# Side-chain swaps in a minibinder against a Devosia SleB domain protein

The target is a cell wall hydrolase SleB domain-containing protein from Devosia, and the sequence used may be just one domain of it. The site combines its N-terminal helix, the loop and helix that follow, and a helix much later in the chain.

Target sequence: MTPDLLAAYVASGYQPTAKRAEVANAERDCLAQAIYHEARGESAAGQLAVANVIVNRARSSKYPSSLCGVIYQGAKNGRYRCQFTFACDGRDDAPGERQAWARSMALAKDVYAEYATGEEIGAVPDNALFYHTTNVRPSWAYTYSRVAEVGSHIFYAPN

Starting binder, 65 residues in three helices: MRRRKTRRERRRERLEREISRLMERRYRRFLRRNPGVEDPQEVFFRRIEFEDDKLARKLLELQRA

Folding the sequences together gives this model.
Amino acid sequence: MTPDLLAAYVASGYQPTAKRAEVANAERDCLAQAIYHEARGESAAGQLAVANVIVNRARSSKYPSSLCGVIYQGAKNGRYRCQFTFACDGRDDAPGERQAWARSMALAKDVYAEYATGEEIGAVPDNALFYHTTNVRPSWAYTYSRVAEVGSHIFYAPN
Amino acid sequence: MRRRKTRRERRRERLEREISRLMERRYRRFLRRNPGVEDPQEVFFRRIEFEDDKLARKLLELQRA
């Protein structure tokens, strides 16, 4: 009997565990919710760029070290101080938004795979930590360096 | 002397064969969708846990068997 692909896989050490699967499911759900609420109307490139900022934050020493930690930052320290508004307001999906949710989930799976394996996302620079939509001019924006514009979003890094 | 296999051992072997066949089909699909990837087996293995829910669930089932 020739060695099969399963035997090579087991020898590789990449076999999943129940604990890692639980963490991955939770992290992907958090990421999908953030993409959905922050960027569901954007192109795939715009959604990827927003997800890239979340990953950049999770990799930065300035933020919590998990995607869920970044997305829900502030929720337990101050009820109305969330980095992402949807994290504190408890909104449900609208009926016409199921397709947008499905796209957000699919993108979250792809981004999480890159995040979990240490790969670059590549949509914005690795130091991009902030963004706003092009139709607003927040005062903090001239404090930071503008490093990208993708779809309706402008991205910034600390100086 | 080798002893006879238990029912549990036989069930595990059947599950292993099922997973092996599924993994072969998934790998062939991966190669079609990702031509030119360097070390495609390594990339495929690294990403199963995160990208292939059905295969990941069966691999977890194998751990419990």

At the start, the binder's first helix lies against target Leu5, Leu6 and Tyr9. Its second reaches from there past target Tyr14 and Arg20 to the stretch from Tyr112 to Glu119, and its third covers target Pro16 to Ala18.

All structures and binding outcomes here come from computed predictions of the interface, and none has been checked by experiment. Every swap is in the binder, and each round is compared with the current lead, the best design up to that point.

## Round 1: E51S

Binder Glu51, in the second helix, packs against target Ala113. Replacing it with serine is predicted to strengthen binding, and E51S is carried forward.

Ser51 lies against target Lys109. Binder Arg47 gains contact with target Ala113 and a salt bridge to Glu119, and binder Leu62 reaches target Leu6, while binder Asp53 loses its salt bridge to target Lys109. The smaller, neutral side chain may let the helix settle closer to a partly acidic surface.

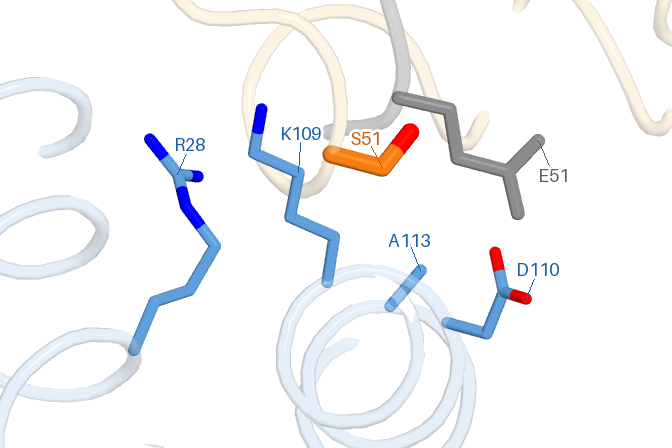
E51S near target Arg28, Lys109, Asp110 and Ala113, with the old side chain in gray, the new one in orange and target residues in blue. Throughout, dashed lines are the polar contacts of just the one model drawn; only those that persist from model to model count as bonds in the text.

## Round 2: F45L

Binder Phe45, also in the second helix, touches target Leu5, Ala8, Tyr9 and Tyr14. Leucine here is expected to reduce affinity, so the current lead stands.

Leu45 keeps the other contacts but no longer reaches target Leu5, and binder Gln63 loses its hydrogen bond to the target's Pro16 backbone. A broad ring probably fills this hydrophobic patch better than a shorter, branched chain.

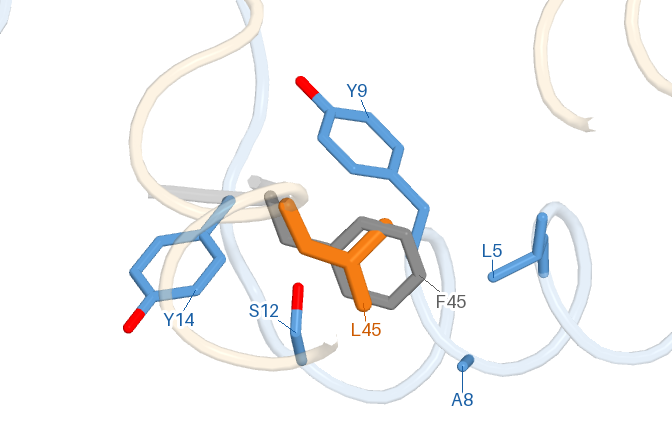
F45L beside target Leu5, Ala8, Tyr9, Ser12 and Tyr14.

## Round 3: F50L+L60F+Q63N

Binder Phe50 packs against target Tyr112, Ala113, Ala116 and Thr117, and its backbone hydrogen-bonds to target Arg28. In the third helix, Leu60 covers target Pro16, Thr17 and Ala18, and Gln63 bonds to the target's Pro16 backbone. Together these swaps are predicted to weaken binding sharply and are dropped.

The variant has no reliable placement on the target. A lost ring, added bulk or a shortened amide could each be responsible.

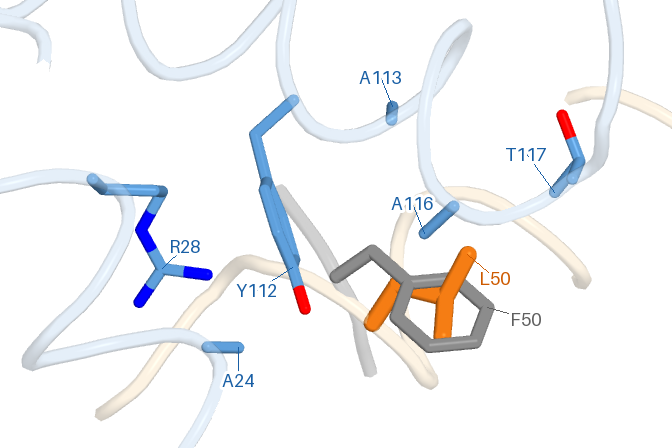
F50L, with the variant laid onto the earlier design's pose, near target Arg28, Tyr112, Ala113, Ala116 and Thr117.

## Round 4: E24R

Binder Glu24, in the first helix, only grazes target Leu5. Arginine leaves predicted affinity essentially unchanged and is not adopted.

Arg24 makes the same faint contact. Tolerance of a charge reversal suggests that this position sits at the rim of the interface.

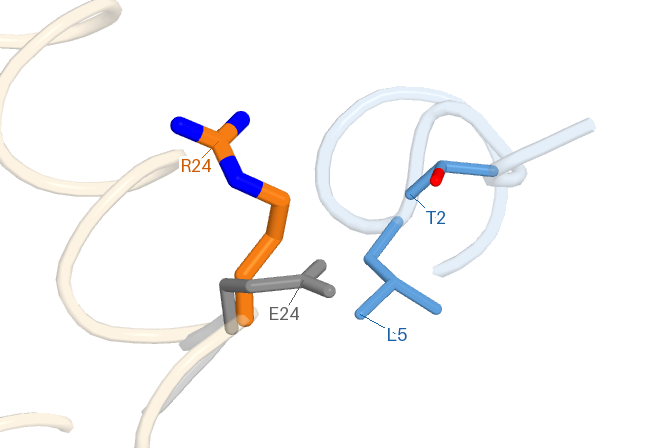
E24R near target Thr2 and Leu5.

## Round 5: N34H+F45L+F50Y

Binder Asn34 is a loop residue with no consistent target contact. Phe45 covers the patch around target Tyr9, and Phe50 the one around target Ala113. The combination is expected neither to help nor to hurt binding, and the current lead stays.

His34 brushes target Asp110, Leu45 again misses target Leu5, and Tyr50 keeps the contacts of phenylalanine. The other swaps may offset the cost F45L shows alone, but the contacts do not reveal how.

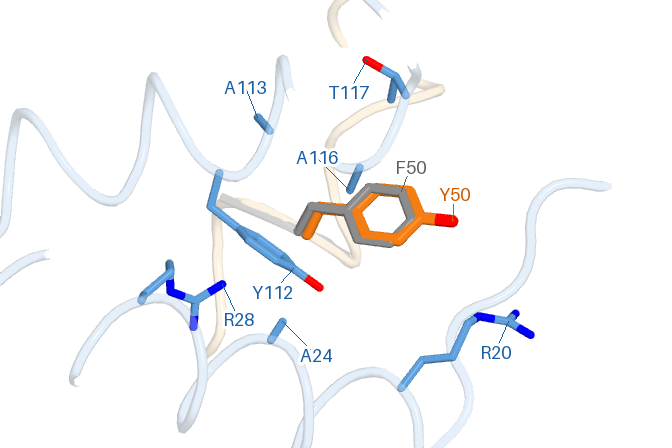
F50Y among target Arg28, Tyr112, Ala113, Ala116 and Thr117.

## Round 6: Q41E+F50Y+L55V

Binder Gln41, in the second helix, rests on target Leu5, and Phe50 on target Tyr112 and its neighbors. Leu55, in the third helix, has no lasting partner on the target. A large loss of affinity is predicted, and the set is discarded.

No dependable complex emerges, so contacts cannot explain the loss. Valine favors helices less than leucine does and might unsettle the binder, but this round does not isolate it.

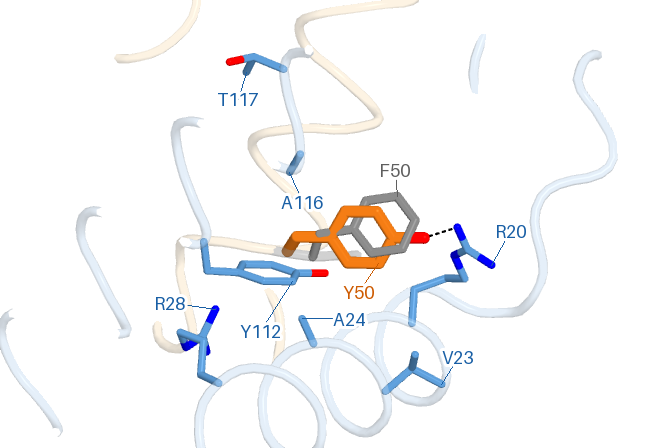
F50Y near target Arg20, Ala24, Arg28, Tyr112, Ala116 and Thr117.

## Round 7: Q41M

This swap puts methionine in place of binder Gln41, which packs against target Leu5. Predicted binding holds level, and the current lead keeps glutamine.

Met41 touches the same leucine. Extra hydrophobicity seems to add little at this edge of the site.

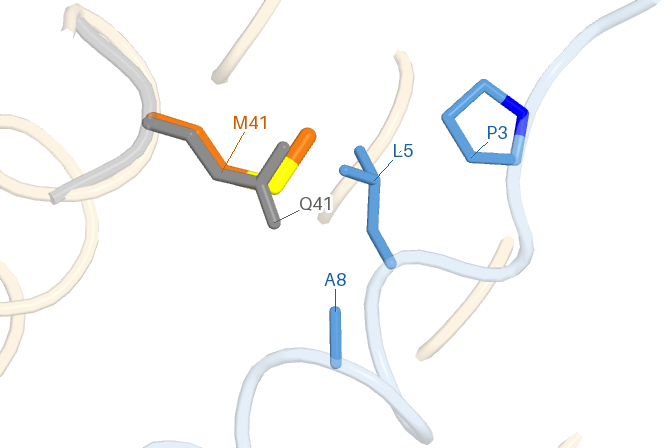
Q41M beside target Pro3, Leu5 and Ala8.

## Round 8: Q63L

Binder Gln63, near the C-terminus, hydrogen-bonds to the backbone of target Pro16. Leucine is expected to hurt binding and is not kept.

Leu63 packs against target Gln15 instead. Its side chain cannot donate a hydrogen bond, and the new packing apparently fails to make up for that.

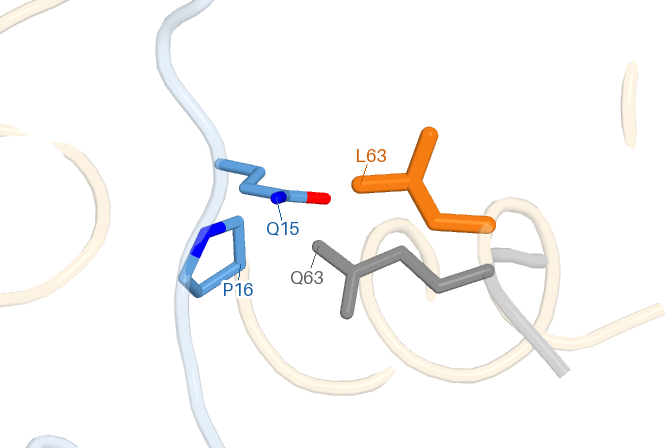
Q63L next to target Gln15 and Pro16.

## Round 9: E49L

Binder Glu49, in the second helix, packs against target Pro16 and Arg20 and forms a salt bridge with that arginine. With leucine, predicted affinity falls steeply, so glutamate stays.

Leu49 retains only the contact with target Pro16. Binder Asp53 gains a salt bridge to target Arg28, but this does not compensate. With just one residue changed, the lost pairing with target Arg20 is the likely cause.

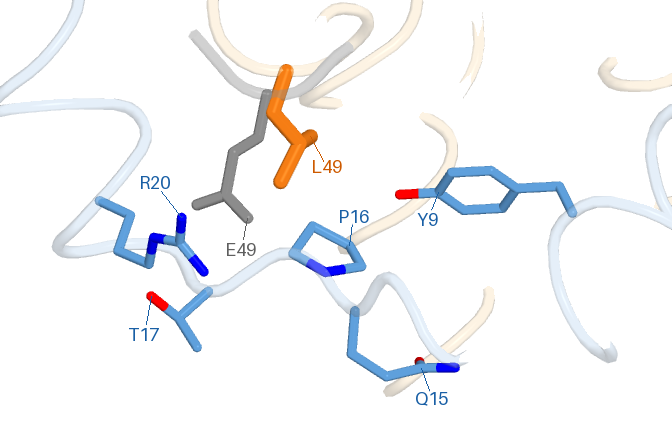
E49L among target Tyr9, Gln15, Pro16, Thr17 and Arg20.

## Round 10: Q41E+F45L+F50Y

Binder Gln41 and Phe45 both touch target Leu5, with Phe45 extending to Ala8, Tyr9 and Tyr14. Phe50 sits on the patch around target Ala113. These swaps are predicted to weaken binding, leaving the current lead in place.

Glu41 and Tyr50 preserve the old contacts, while Leu45 loses target Leu5. Binder Glu42 stops packing against target Tyr14, and binder Gln63 loses its hydrogen bond. The resemblance to round 2 suggests F45L contributes, although round 5 shows that its cost depends on context.

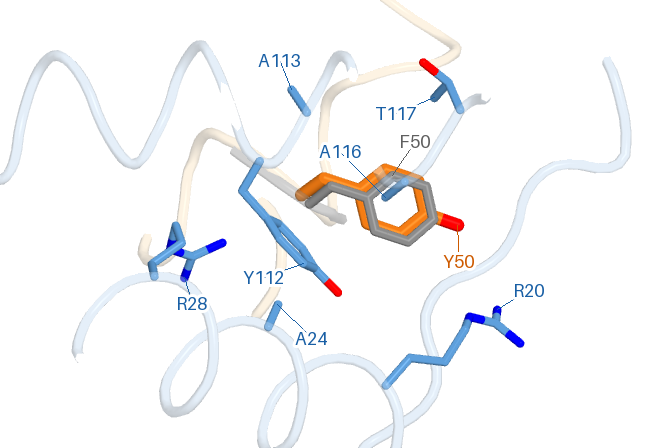
F50Y beside target Arg28, Tyr112, Ala113, Ala116 and Thr117.

## Round 11: Q41E+F50Y+D53P

Binder Gln41 packs against target Leu5, and Phe50 against target Tyr112, Ala113, Ala116 and Thr117. Asp53, at the start of the third helix, only skims target Asn25 and Arg28. The set is expected to enhance affinity greatly, and all three swaps join E51S in the current lead.

Pro53 packs against target Arg28 and Lys109. Tyr50 retains the earlier contacts, and Glu41 just brushes target Leu5 and Ala8. Proline suits the beginning of a helix and may stiffen it while meeting the aliphatic stems of those basic residues. Since Q41E+F50Y brings no gain in rounds 6 or 10, D53P is a plausible contributor, but it is never tested alone.

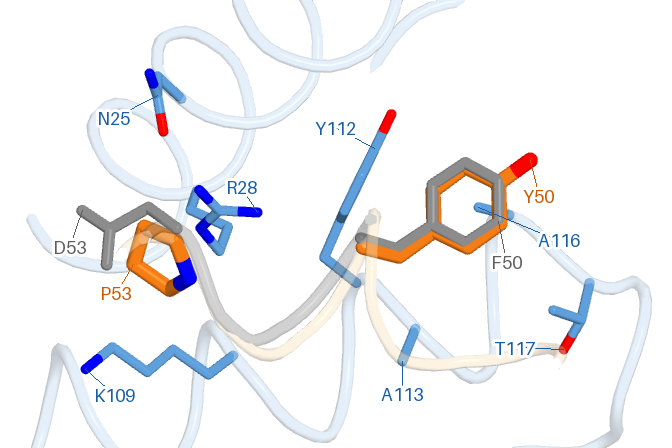
F50Y and D53P with target Asn25, Arg28, Lys109, Tyr112, Ala113, Ala116 and Thr117.

## Round 12: E42M+R46S+Y50F

In the second helix, binder Glu42 packs against and hydrogen-bonds to target Tyr14. Arg46 touches target Tyr14 and Thr117 and forms a salt bridge with Glu119, and Tyr50 covers the patch around target Ala113. Binding is predicted to be much weaker, and none of the swaps is retained.

Met42 shifts to target Ser12, Ser46 keeps only target Tyr14, and binder Arg47 also loses its bridge to target Glu119. Phe50 preserves the tyrosine's contacts, and binder Ser51 packs against target Lys109. The lost polar links are the likeliest explanation, though no single swap is isolated.

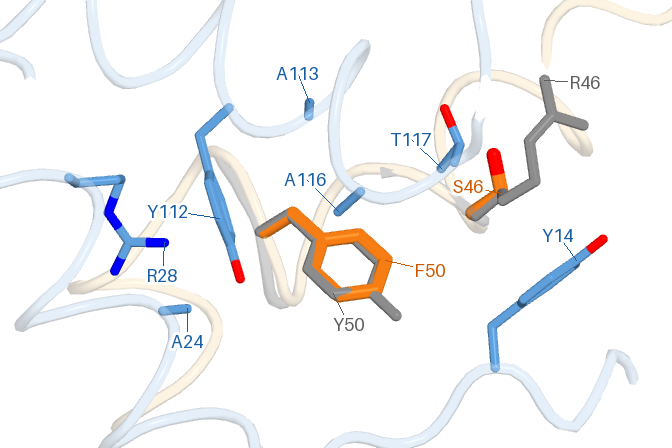
Y50F and R46S near target Tyr14, Arg28, Tyr112, Ala113, Ala116 and Thr117.

## Round 13: L59M

Binder Leu59, in the third helix, packs against target Tyr9 and Pro16. Methionine makes no appreciable difference to expected affinity, so leucine remains.

Met59 additionally reaches target Leu6 and Gln15, and binder Ala56 meets target Pro16. The wider contact brings no predicted benefit, perhaps because leucine already covers the useful surface.

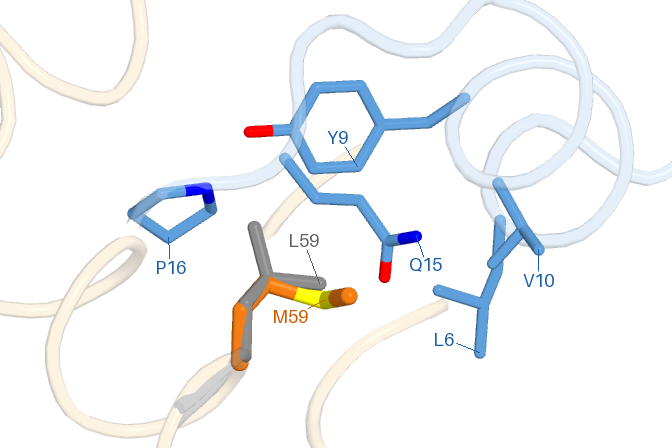
L59M among target Leu6, Tyr9, Val10, Gln15 and Pro16.

## Round 14: F45H+P53E+L55V

Binder Phe45 now spans target Leu5, Ala8, Tyr9, Ser12 and Tyr14. Pro53 rests on target Arg28 and Lys109, and Leu55 has no regular target contact. This combination is expected to hurt binding badly and is set aside.

His45 keeps only target Leu5 and Tyr9, and neither Glu53 nor Val55 holds a steady contact. Binder Glu42 loses its packing on target Tyr14, and binder Arg47 its bridge to target Glu119. Binder Glu49 gains a hydrogen bond to target Tyr9 and binder Tyr50 reaches target Arg20, but reduced packing at binder positions 45 and 53 may outweigh these additions.

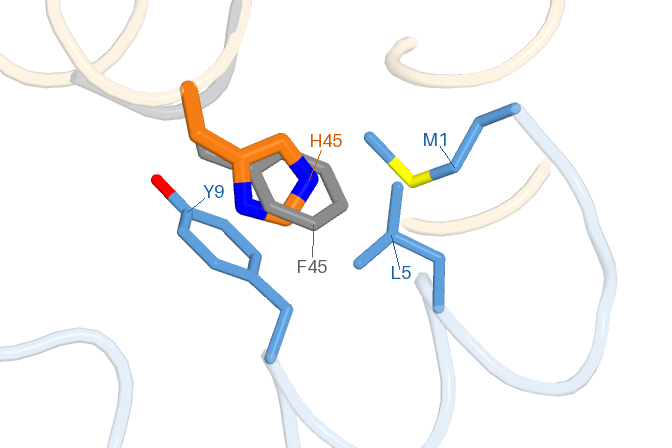
F45H, with the old binder laid onto the new pose, near target Met1, Leu5 and Tyr9.

## Round 15: E24S+P53A+Q63D

Binder Glu24 lightly touches target Thr2, Pro3 and Leu5. Pro53 packs against target Arg28 and Lys109, and Gln63 bonds to the target's Pro16 backbone. The swaps are expected to reduce affinity substantially, and the current lead is unchanged.

Only faint contacts remain: Ser24 with target Leu5, Ala53 with target Asn25 and Arg28, and Asp63 with target Gln15. Binder Ala56 gains contact with target Pro16. Losing both the proline packing and the hydrogen bond could account for the drop, in unknown shares.

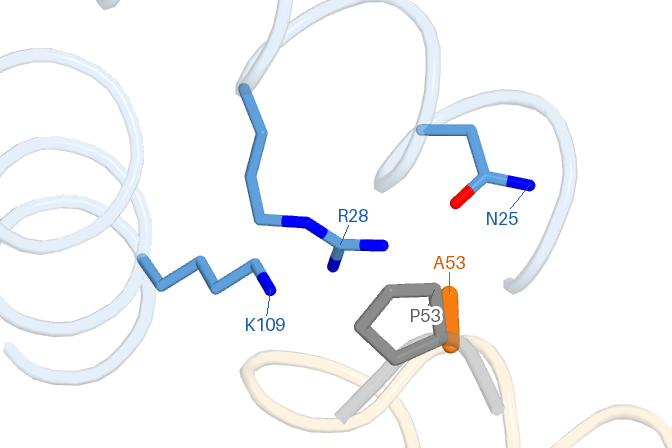
P53A near target Asn25, Arg28 and Lys109.

## Round 16: E41L+E49H+L62E

Binder Glu41 grazes target Leu5 and Ala8, Glu49 pairs with target Arg20, and Leu62 packs against target Leu6. Predicted binding weakens severely with these swaps, and they go no further.

The binder's position on the target becomes uncertain. Removing Glu49 echoes round 9, and a charge at binder position 62 may suit target Leu6 poorly, but the effects cannot be separated.

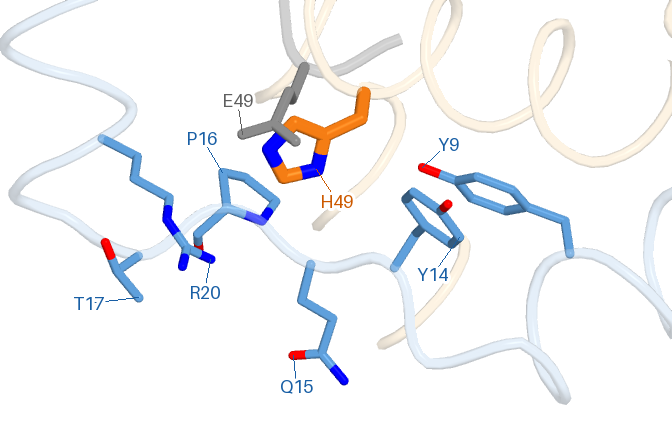
E49H near target Tyr9, Tyr14, Pro16 and Arg20.

## Round 17: Y27F+S51Y+Q63A

Binder Tyr27, in the first helix, packs against target Leu5. Ser51 lightly touches target Arg28, Lys109 and Ala113, and Gln63 bonds to the target's Pro16 backbone. A major fall in affinity is expected, so the current lead stays.

There is no trustworthy pose to inspect. Tyrosine might crowd the space that serine leaves free, and alanine cannot supply glutamine's hydrogen bond, but neither cause is established.

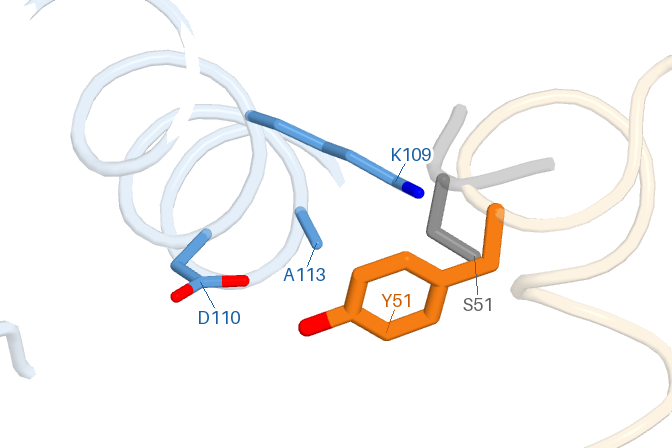
S51Y beside target Lys109, Asp110 and Ala113.

## Round 18: M23L+F45Y+R46Y

Binder Met23, in the first helix, packs against target Leu5, Leu6 and Tyr9. Phe45 covers the adjoining patch, and Arg46 links target Tyr14, Thr117 and Glu119. The set is predicted to weaken binding markedly and is not carried forward.

No convincing bound arrangement is found. Tyrosine cannot replace arginine's salt bridge, and the other swaps may disturb packing around target Tyr9, but any of them could be the cause.

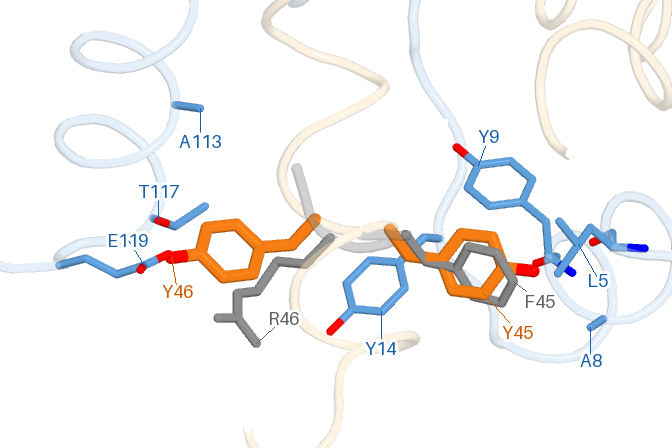
F45Y and R46Y, with the variant laid onto the earlier design's pose, near target Leu5, Ala8, Tyr9, Tyr14, Thr117 and Glu119.

## The best design

The best design comes from round 11 and carries Q41E+F50Y+E51S+D53P. Its interface is confidently modelled, and it is predicted to bind much more strongly than the starting design.

Final binder sequence: MRRRKTRRERRRERLEREISRLMERRYRRFLRRNPGVEDPEEVFFRRIEYSDPKLARKLLELQRA

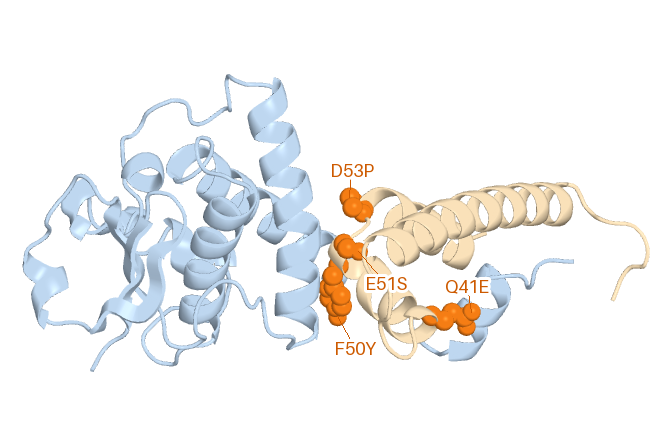
The whole final complex, with the target in pale blue, the binder in pale orange and side chains that differ from the start as orange spheres.

## What this target wants from a binder

The predictions favor hydrophobic cover over the target's N-terminal helix and the following loop. Binder Phe45 is central, and no variant replacing it improves on the current lead. Binder Ile19, Met23, Tyr27, Ile48, Leu59, Leu60 and Leu62 supply the surrounding packing, although most are never varied alone. Either phenylalanine or tyrosine at binder position 50 covers target Tyr112, Ala113, Ala116 and Thr117.

They also favor specific polar partners. Single swaps support binder Glu49 opposite target Arg20 and binder Gln63 at the target's Pro16 backbone. Grouped swaps give less direct support to binder Glu42 at target Tyr14 and binder Arg46 and Arg47 at target Glu119. Near target Arg28 and Lys109, the preferred designs have a small serine at binder position 51 and proline at 53, with the proline's role inferred from combinations.

The main things to avoid are trading those polar partners for hydrophobic side chains and shrinking Phe45. Bulk at binder position 51 and valine at 55 are suspect, though neither is isolated. Binder positions 24, 41 and 59 accept the single swaps tried with little predicted change, so more contact or more hydrophobicity there is not in itself expected to enhance affinity.